A binder at this site on the bacterial chemotaxis protein CheW must meet three kinds of chemistry at once: a cluster of arginines, a patch of valines and isoleucines, and the hydrogen-bonding backbone of a β-strand. The partner here is a 73-residue minibinder. All structures and outcomes are computed predictions, and none has been tested by experiment.

Target sequence: MKSVIFTLGDKEYGVDISEVREVIRLRPITRIPDTADFVEGVISLRGKVVPLINLRVRLGMDKTVLPKTGRIIITRVDSHSVGVIVDSVADVVSLDQASVTPPDEMLKDAEYLVGVARIGERLIIMTDIGKLLRGDIGSHIKKVHDRVEIRKKE

Starting binder: SALEILKKLGALPFLKLLAEILEDIEEDDDEYGVTQRIKNGEYLWVRLFKDKNGDWYVKFKYNGKTYTEKINQ

Predicted starting complex, target first:
Amino acid sequence: MKSVIFTLGDKEYGVDISEVREVIRLRPITRIPDTADFVEGVISLRGKVVPLINLRVRLGMDKTVLPKTGRIIITRVDSHSVGVIVDSVADVVSLDQASVTPPDEMLKDAEYLVGVARIGERLIIMTDIGKLLRGDIGSHIKKVHDRVEIRKKE
Amino acid sequence: SALEILKKLGALPFLKLLAEILEDIEEDDDEYGVTQRIKNGEYLWVRLFKDKNGDWYVKFKYNGKTYTEKINQ
């Protein structure tokens, strides 16, 4: 399976390439008031409004200024495009699924955590970004999308 | 050419999208990545990048071989 590798802080994460549509540089973000803290705002992508999730905040990591090297991973959840802000996108790798070690018992409750893969000295935290974006985050994304669509119709 | 290889692989959706992407790219952008499913169900990682002269290129890997081509506008 092919995985897109991205970073948050000093750690590398992987997501199945089938969950990724596009990867773009950060662009101007329009903040939406009264949203959850992990909702950074929205961007325009070819005339469509795409909500952005700050993945550092979603995962409970320290808040930081969005790096200029930051990237947006565009994915689709159900019928909606969603962007996930990450520190960088490194490369695309091929992984044997048998090489992914399942999470230990202490981490089982993280639904989005698939396991850990090793590539030489690199440890890659494999994630299911669809699960990460569907639960509680999905309802917040839907609210943001609906609020923006109502304004455009006015 | 790389674009001809993409056509043969059934990547017509990416070829239709290419002009739209280039029109949407911000002035400061020098990189864009797109995943593209091809005829055999495999996913390609197709990169667009701009060199020092401001010229855009497409790049992807297929069957262990790397293809790169300058995009003519």

The binder's first strand pairs with the target strand at Arg21 and Val23, while its second strand covers target Ile17, Val23 and Val92. Its second helix and the following loop face target Arg25, Arg27 and Arg46. Mutations are always in the binder, and the residues they contact belong to CheW. Each variant is built on and compared with the baseline, the best design so far.

Asp29→Asn + Tyr32→Phe alters a loop residue that grazes Arg25 and Arg27, and a first-strand tyrosine that packs on Glu22 and Ile24 and hydrogen-bonds to Glu22 and Arg46. The variant scores far below the baseline. No reliable complex is predicted, perhaps because a negative charge and a bonding hydroxyl are lost together.

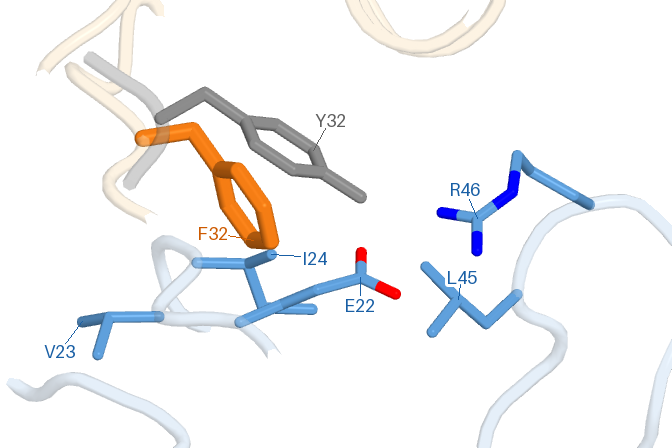
Tyr32→Phe overlaid on the baseline near target Glu22, Ile24 and Arg46, with the old side chain gray, the new one orange and target residues blue. Dashes in these pictures mark polar contacts in a single prediction; only those that persist from model to model count as bonds in the text.

Tyr32→Asn + Trp45→Phe changes the same tyrosine and a second-strand tryptophan resting on Val23 and Val92. This pair also falls far below the baseline, without a dependable binding mode. Both side chains shrink, which may leave the target's nonpolar surface poorly covered.

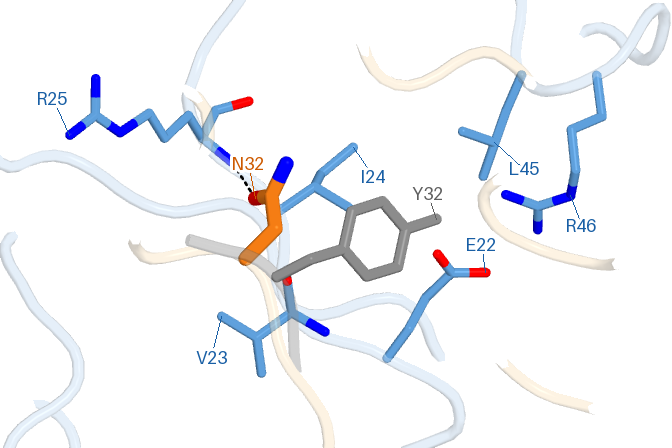
Tyr32→Asn beside target Glu22, Ile24 and Arg46.

Gly33→Gln adds a side chain where the first strand forms a backbone hydrogen bond with Val23. It scores about level with the baseline and is not kept. The bond persists, as expected of a main-chain interaction. Added packing by binder Ile21 on target Arg46, and by binder Trp45 on target Val4 and Ile17, brings no clear benefit.

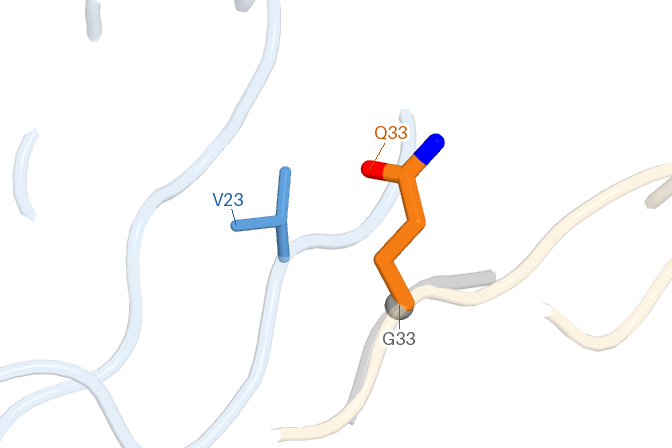
Gly33→Gln beside target Val23.

Ile21→Leu rearranges a helix side chain that only brushes Arg46. The result is far below the baseline, and the model cannot place the binder with confidence. So slight a contact does not explain so large an effect.

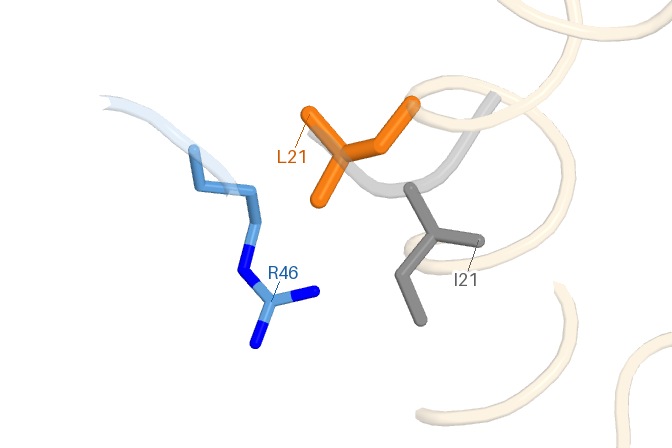
Ile21→Leu near target Arg46.

Glu20→Tyr + Gly33→Phe + Thr35→Trp introduces three aromatic side chains. Glu20, in the helix, skims Arg46, and Gly33 pairs with Val23. Thr35, on the first strand, packs on Ile17 and Val20 and hydrogen-bonds to the backbone of Val20 and Arg21. The combination scores far below the baseline, with no credible pose. Two large rings may crowd the paired strands.

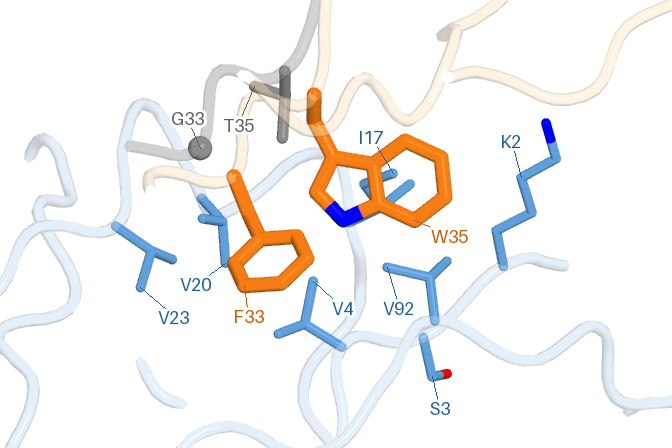
Thr35→Trp and Gly33→Phe overlaid on the baseline near target Ile17, Val20 and Val23.

Ile21→Phe + Asp24→Glu + Leu44→Trp enlarges the isoleucine near Arg46, a helix aspartate that salt-bridges Arg27 and packs on Arg46, and a second-strand leucine that grazes Ile17. The score drops far below the baseline. Docking becomes uncertain, and although extra bulk is a plausible cause, no single mutation can be blamed.

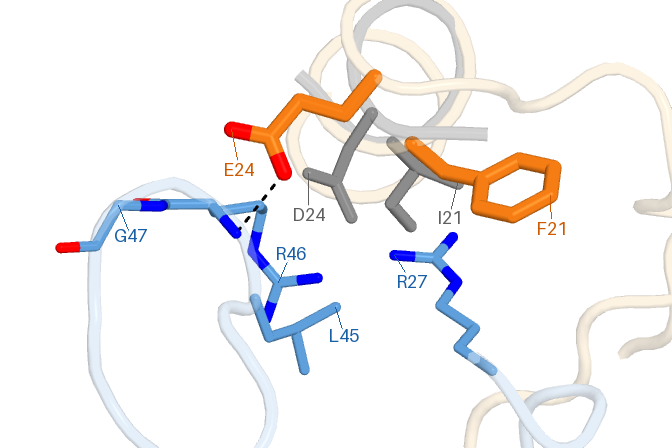
Asp24→Glu and Ile21→Phe near target Arg27 and Arg46.

Asp30→Pro + Tyr32→Met replaces the loop aspartate that pairs with Arg25, along with the tyrosine over Glu22 and Ile24. Far below the baseline, this variant too lacks a trustworthy pose. Neither replacement can make the old side chain's polar contacts, and proline may also distort the loop.

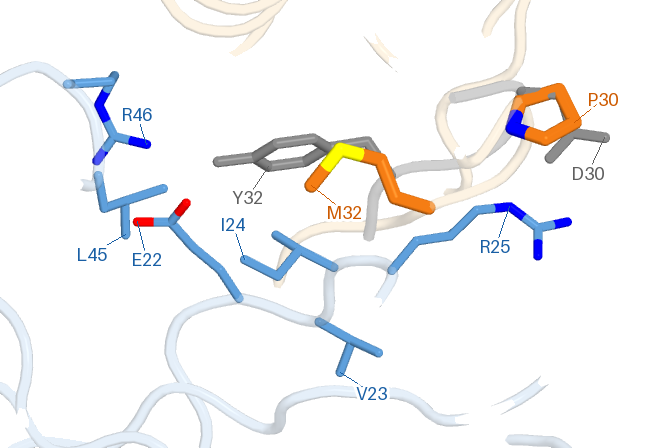
Tyr32→Met and Asp30→Pro overlaid on the baseline near target Glu22, Ile24 and Arg25.

Thr35→Val swaps a hydroxyl for a methyl in the residue lying against Ile17, Val20 and the Arg21 backbone. It scores above the baseline and is carried forward. Valine gives up the side-chain hydrogen bonds but keeps the main-chain bond to Arg21 and packs on all three residues, while binder Ile21 settles onto target Arg46. The likely advantage is a nonpolar surface with the same compact, strand-favoring shape.

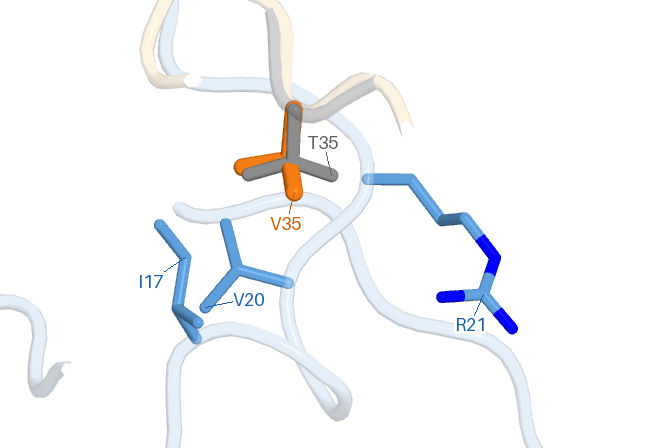
Thr35→Val among target Ile17, Val20 and Arg21.

Glu20→Gln + Tyr32→Trp + Tyr43→Leu changes the glutamate near Arg46, the tyrosine over Glu22, and a second-strand tyrosine that packs on Ile17 and Ser18 and makes a backbone hydrogen bond with Lys2. The variant lands far below the baseline. The binder shifts, Gln20 and Leu43 make no lasting contact, Trp32 merely brushes Glu22, and the helix lets go of target Arg46. Disturbing both tyrosines at once may unseat the interface.

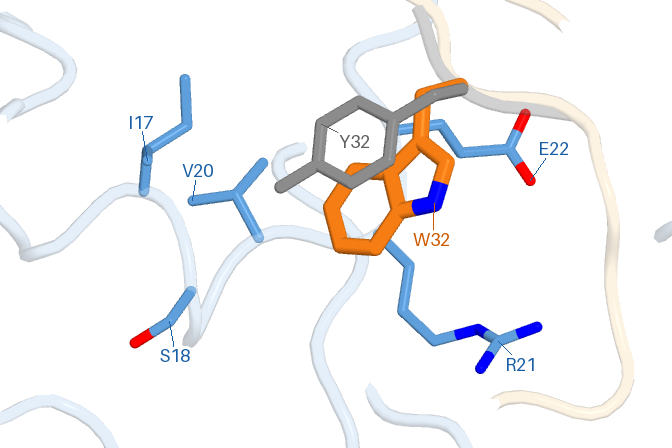
Tyr32→Trp, with the baseline binder overlaid on the variant, near target Arg21 and Glu22.

Glu20→Gln + Ile21→Met alters two helix neighbors, the first grazing Arg46 and the second now packed on it. Together they score far below the baseline, and no convincing complex emerges. Lost charge or a poorer fit beside the arginine could be responsible.

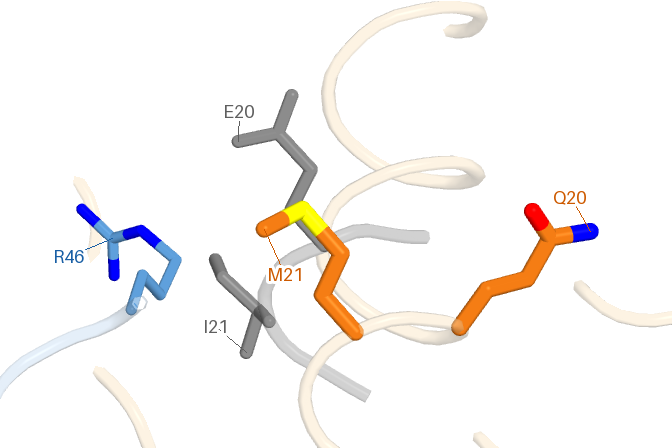
Ile21→Met and Glu20→Gln near target Arg46.

Glu31→Asp + Tyr32→Arg + Gly33→Ala rewrites three first-strand residues, which respectively salt-bridge Arg71, cover Glu22 and Ile24, and pair with Val23. This variant scores above the baseline and replaces it. Asp31 loses the salt bridge and Ala33 keeps the backbone bond. Arg32 retains the packing and forms an ion pair with Glu22, despite the like charges of target Arg27 and Arg46 nearby. Binder Val34 and Trp45 gain packing on target Glu22 and Val4, respectively, and binder Asp28 gains a backbone hydrogen bond with target Arg25. The new ion pair is an attractive explanation, but its effect is not isolated.

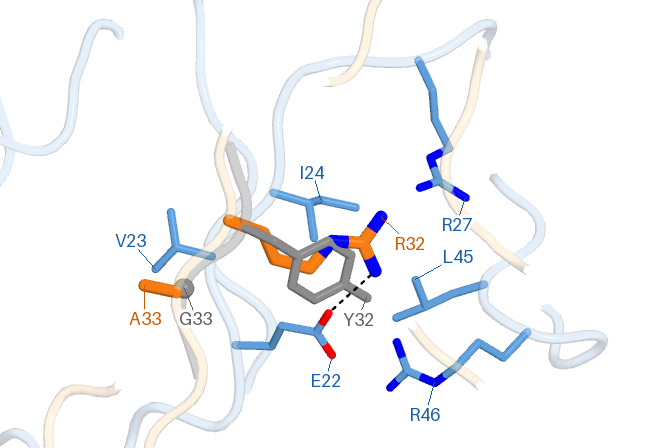
Tyr32→Arg and Gly33→Ala beside target Glu22, Val23, Ile24, Arg27 and Arg46.

Asp28→Ala + Asp30→Asn + Tyr43→His removes two loop acids that engage Arg25 and the tyrosine on Ile17 and Ser18. It comes in far below the baseline. None of the new residues holds a contact, the pose moves, and the helix loses contacts with target Arg27 and Arg46. Weakened attraction to the arginines may contribute.

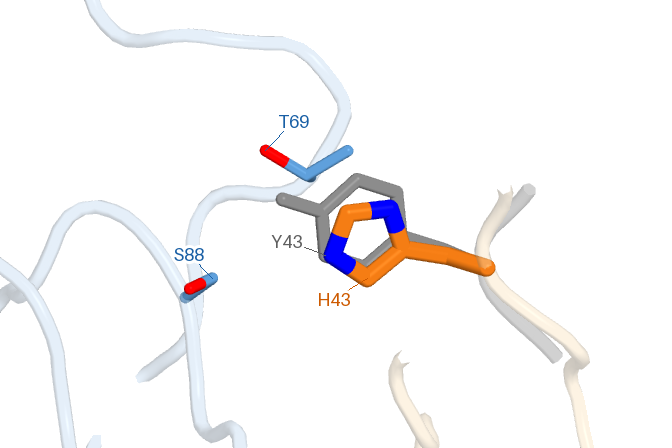
Tyr43→His, with the baseline binder overlaid on the variant, near target Thr69 and Ser88.

Ser1→Gly trims the N-terminal residue, which has no stable contact with CheW. The score is essentially unchanged, so the baseline stays. Glycine likewise makes no contact, consistent with a position outside the interface.

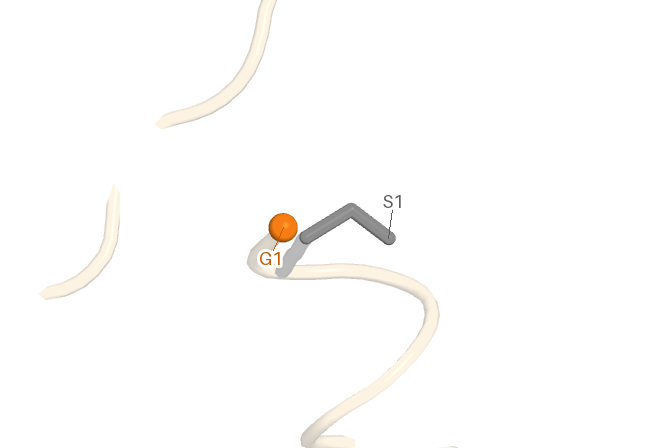
Ser1→Gly, with no target residue close enough to draw.

Asp24→Glu + Ala33→Leu + Val35→Arg lengthens the acid at Arg27 and Arg46 and the two strand residues paired with Val23 and Arg21. The variant scores far below the baseline. Yet Glu24 salt-bridges both arginines, Leu33 packs on Val23, and Arg35 hydrogen-bonds to the backbone of Ser18 and Val20. These gains may be outweighed because Arg35 sits near the like charge of Arg21 and lacks valine's packing on Ile17 and Val20. Binder Tyr43 also loses its bond to target Lys2.

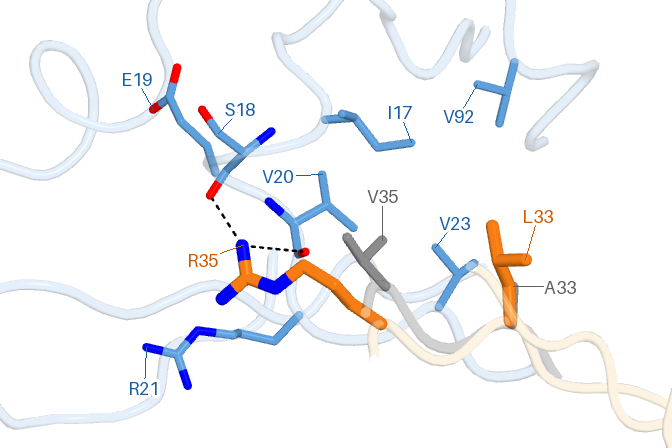
Val35→Arg and Ala33→Leu near target Ile17, Val20, Arg21 and Val23.

Ile21→Asn + Tyr43→Thr puts small polar residues in place of those packed on Arg46 and on Ile17 and Ser18. The outcome is far below the baseline. Thr43 still reaches Lys2 and Ile17, but Asn21 loses contact. Binder Asp24 releases target Arg27 and Arg46, although binder Asp29 picks up Arg27. The helix probably sits less securely.

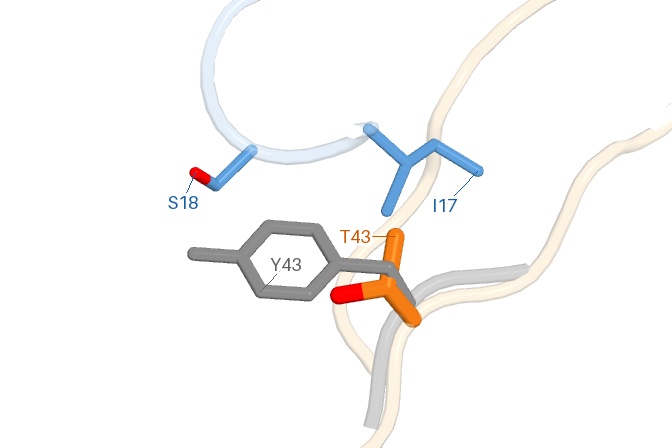
Tyr43→Thr beside target Ile17 and Ser18.

Asp28→Asn + Val46→Ile changes the loop residue with a backbone bond to Arg25 and a second-strand residue with no lasting target contact. The pair scores above the baseline and is adopted. Asn28 only grazes Arg25, Ile46 stays clear of CheW, and binder Asp29 gains a salt bridge with target Arg27. That bridge also appears in the preceding variant, so the contacts alone do not settle the cause.

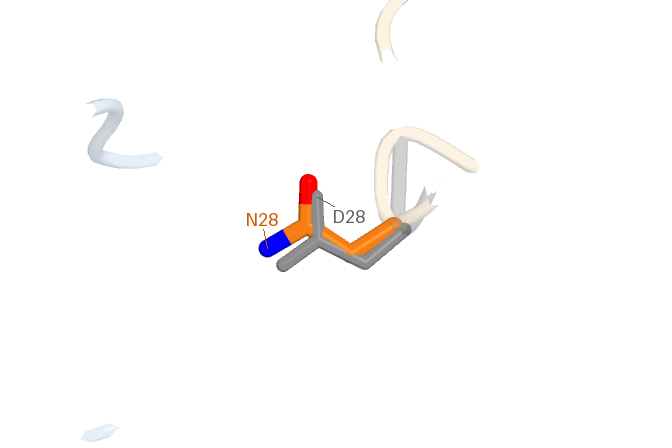
Asp28→Asn, with no target residue close enough to draw.

Ile21→Lys + Val35→Leu replaces the residues packed on Arg46 and on Ile17, Val20 and Arg21. This variant sits far below the baseline and has no well-defined pose. Lysine brings positive charge toward an arginine, and leucine may fit the strand less well than valine.

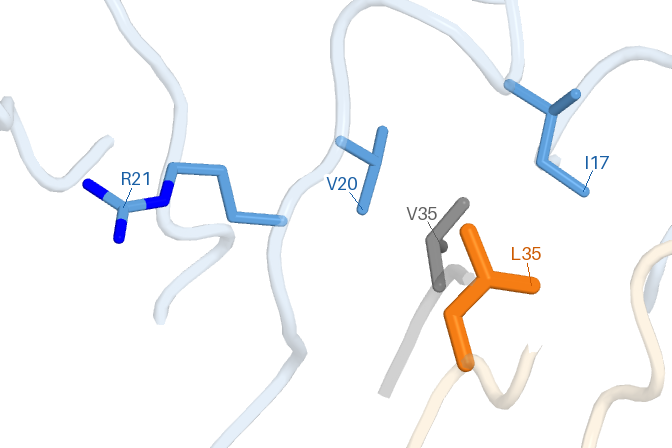
Val35→Leu near target Ile17, Val20 and Arg21.

Asn28→Leu + Asp31→Glu + Arg32→Leu changes two residues that skim Arg25, the second also near Arg71, and the arginine paired with Glu22. It scores below the baseline. Glu31 restores the Arg71 salt bridge, but Leu28 makes no contact, Leu32 only brushes the target strand, and binder Ile21 and Asp24 lose contacts with the target's arginines. The restored bridge apparently cannot offset these losses.

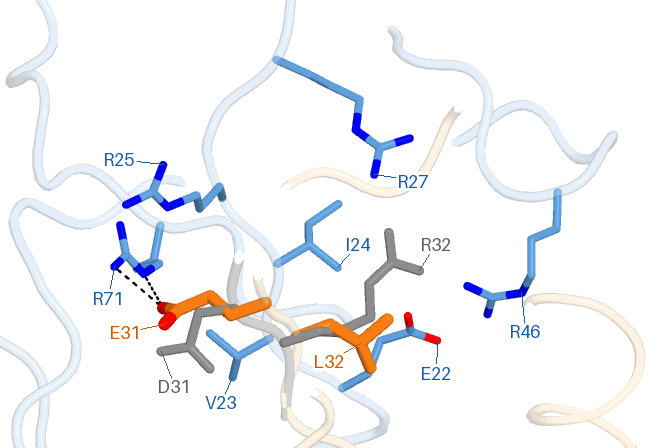
Arg32→Leu and Asp31→Glu near target Glu22, Ile24, Arg25 and Arg71.

The best design carries Asp28→Asn + Glu31→Asp + Tyr32→Arg + Gly33→Ala + Thr35→Val + Val46→Ile. It scores far above the starting binder, and its interface is predicted with confidence.

Final binder: SALEILKKLGALPFLKLLAEILEDIEENDDDRAVVQRIKNGEYLWIRLFKDKNGDWYVKFKYNGKTYTEKINQ

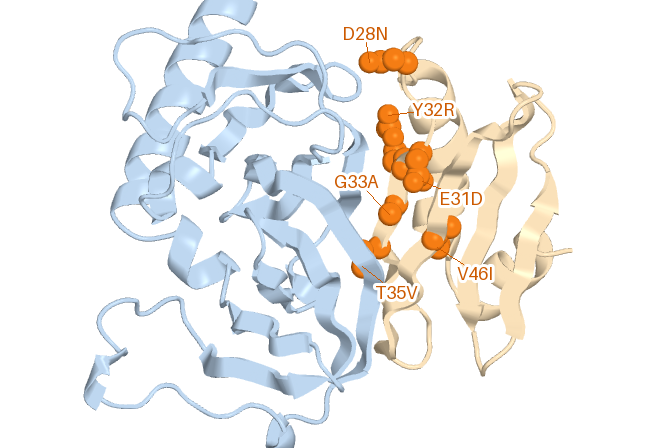
The final complex, with the target pale blue, the binder pale orange and side chains that differ from the start as orange spheres.

The predictions favor a binder strand paired with target Arg21 and Val23, with compact valine at binder position 35 against target Ile17 and Val20. Binder position 33 bonds through its backbone and accepts glycine, alanine or glutamine. Position 32 appears to need a long or aromatic side chain that both covers target Ile24 and offers a polar partner to target Glu22, as arginine and tyrosine do. Binder Tyr43 and Trp45 supply broad rings for the target's nonpolar patch.

On the charged side, the favored design sets binder Asp24, Glu26 and Asp29 against target Arg27, binder Asp30 against target Arg25, and binder Leu17 and Ile21 along target Arg46. A salt bridge to target Arg71 appears dispensable. The predictions argue against replacing binder Ile21, even with leucine. With less certainty, since these mutations come only in combinations, they also disfavor bulk or positive charge at binder position 35, smaller residues at 43 and 45, and loss of the acid at 30.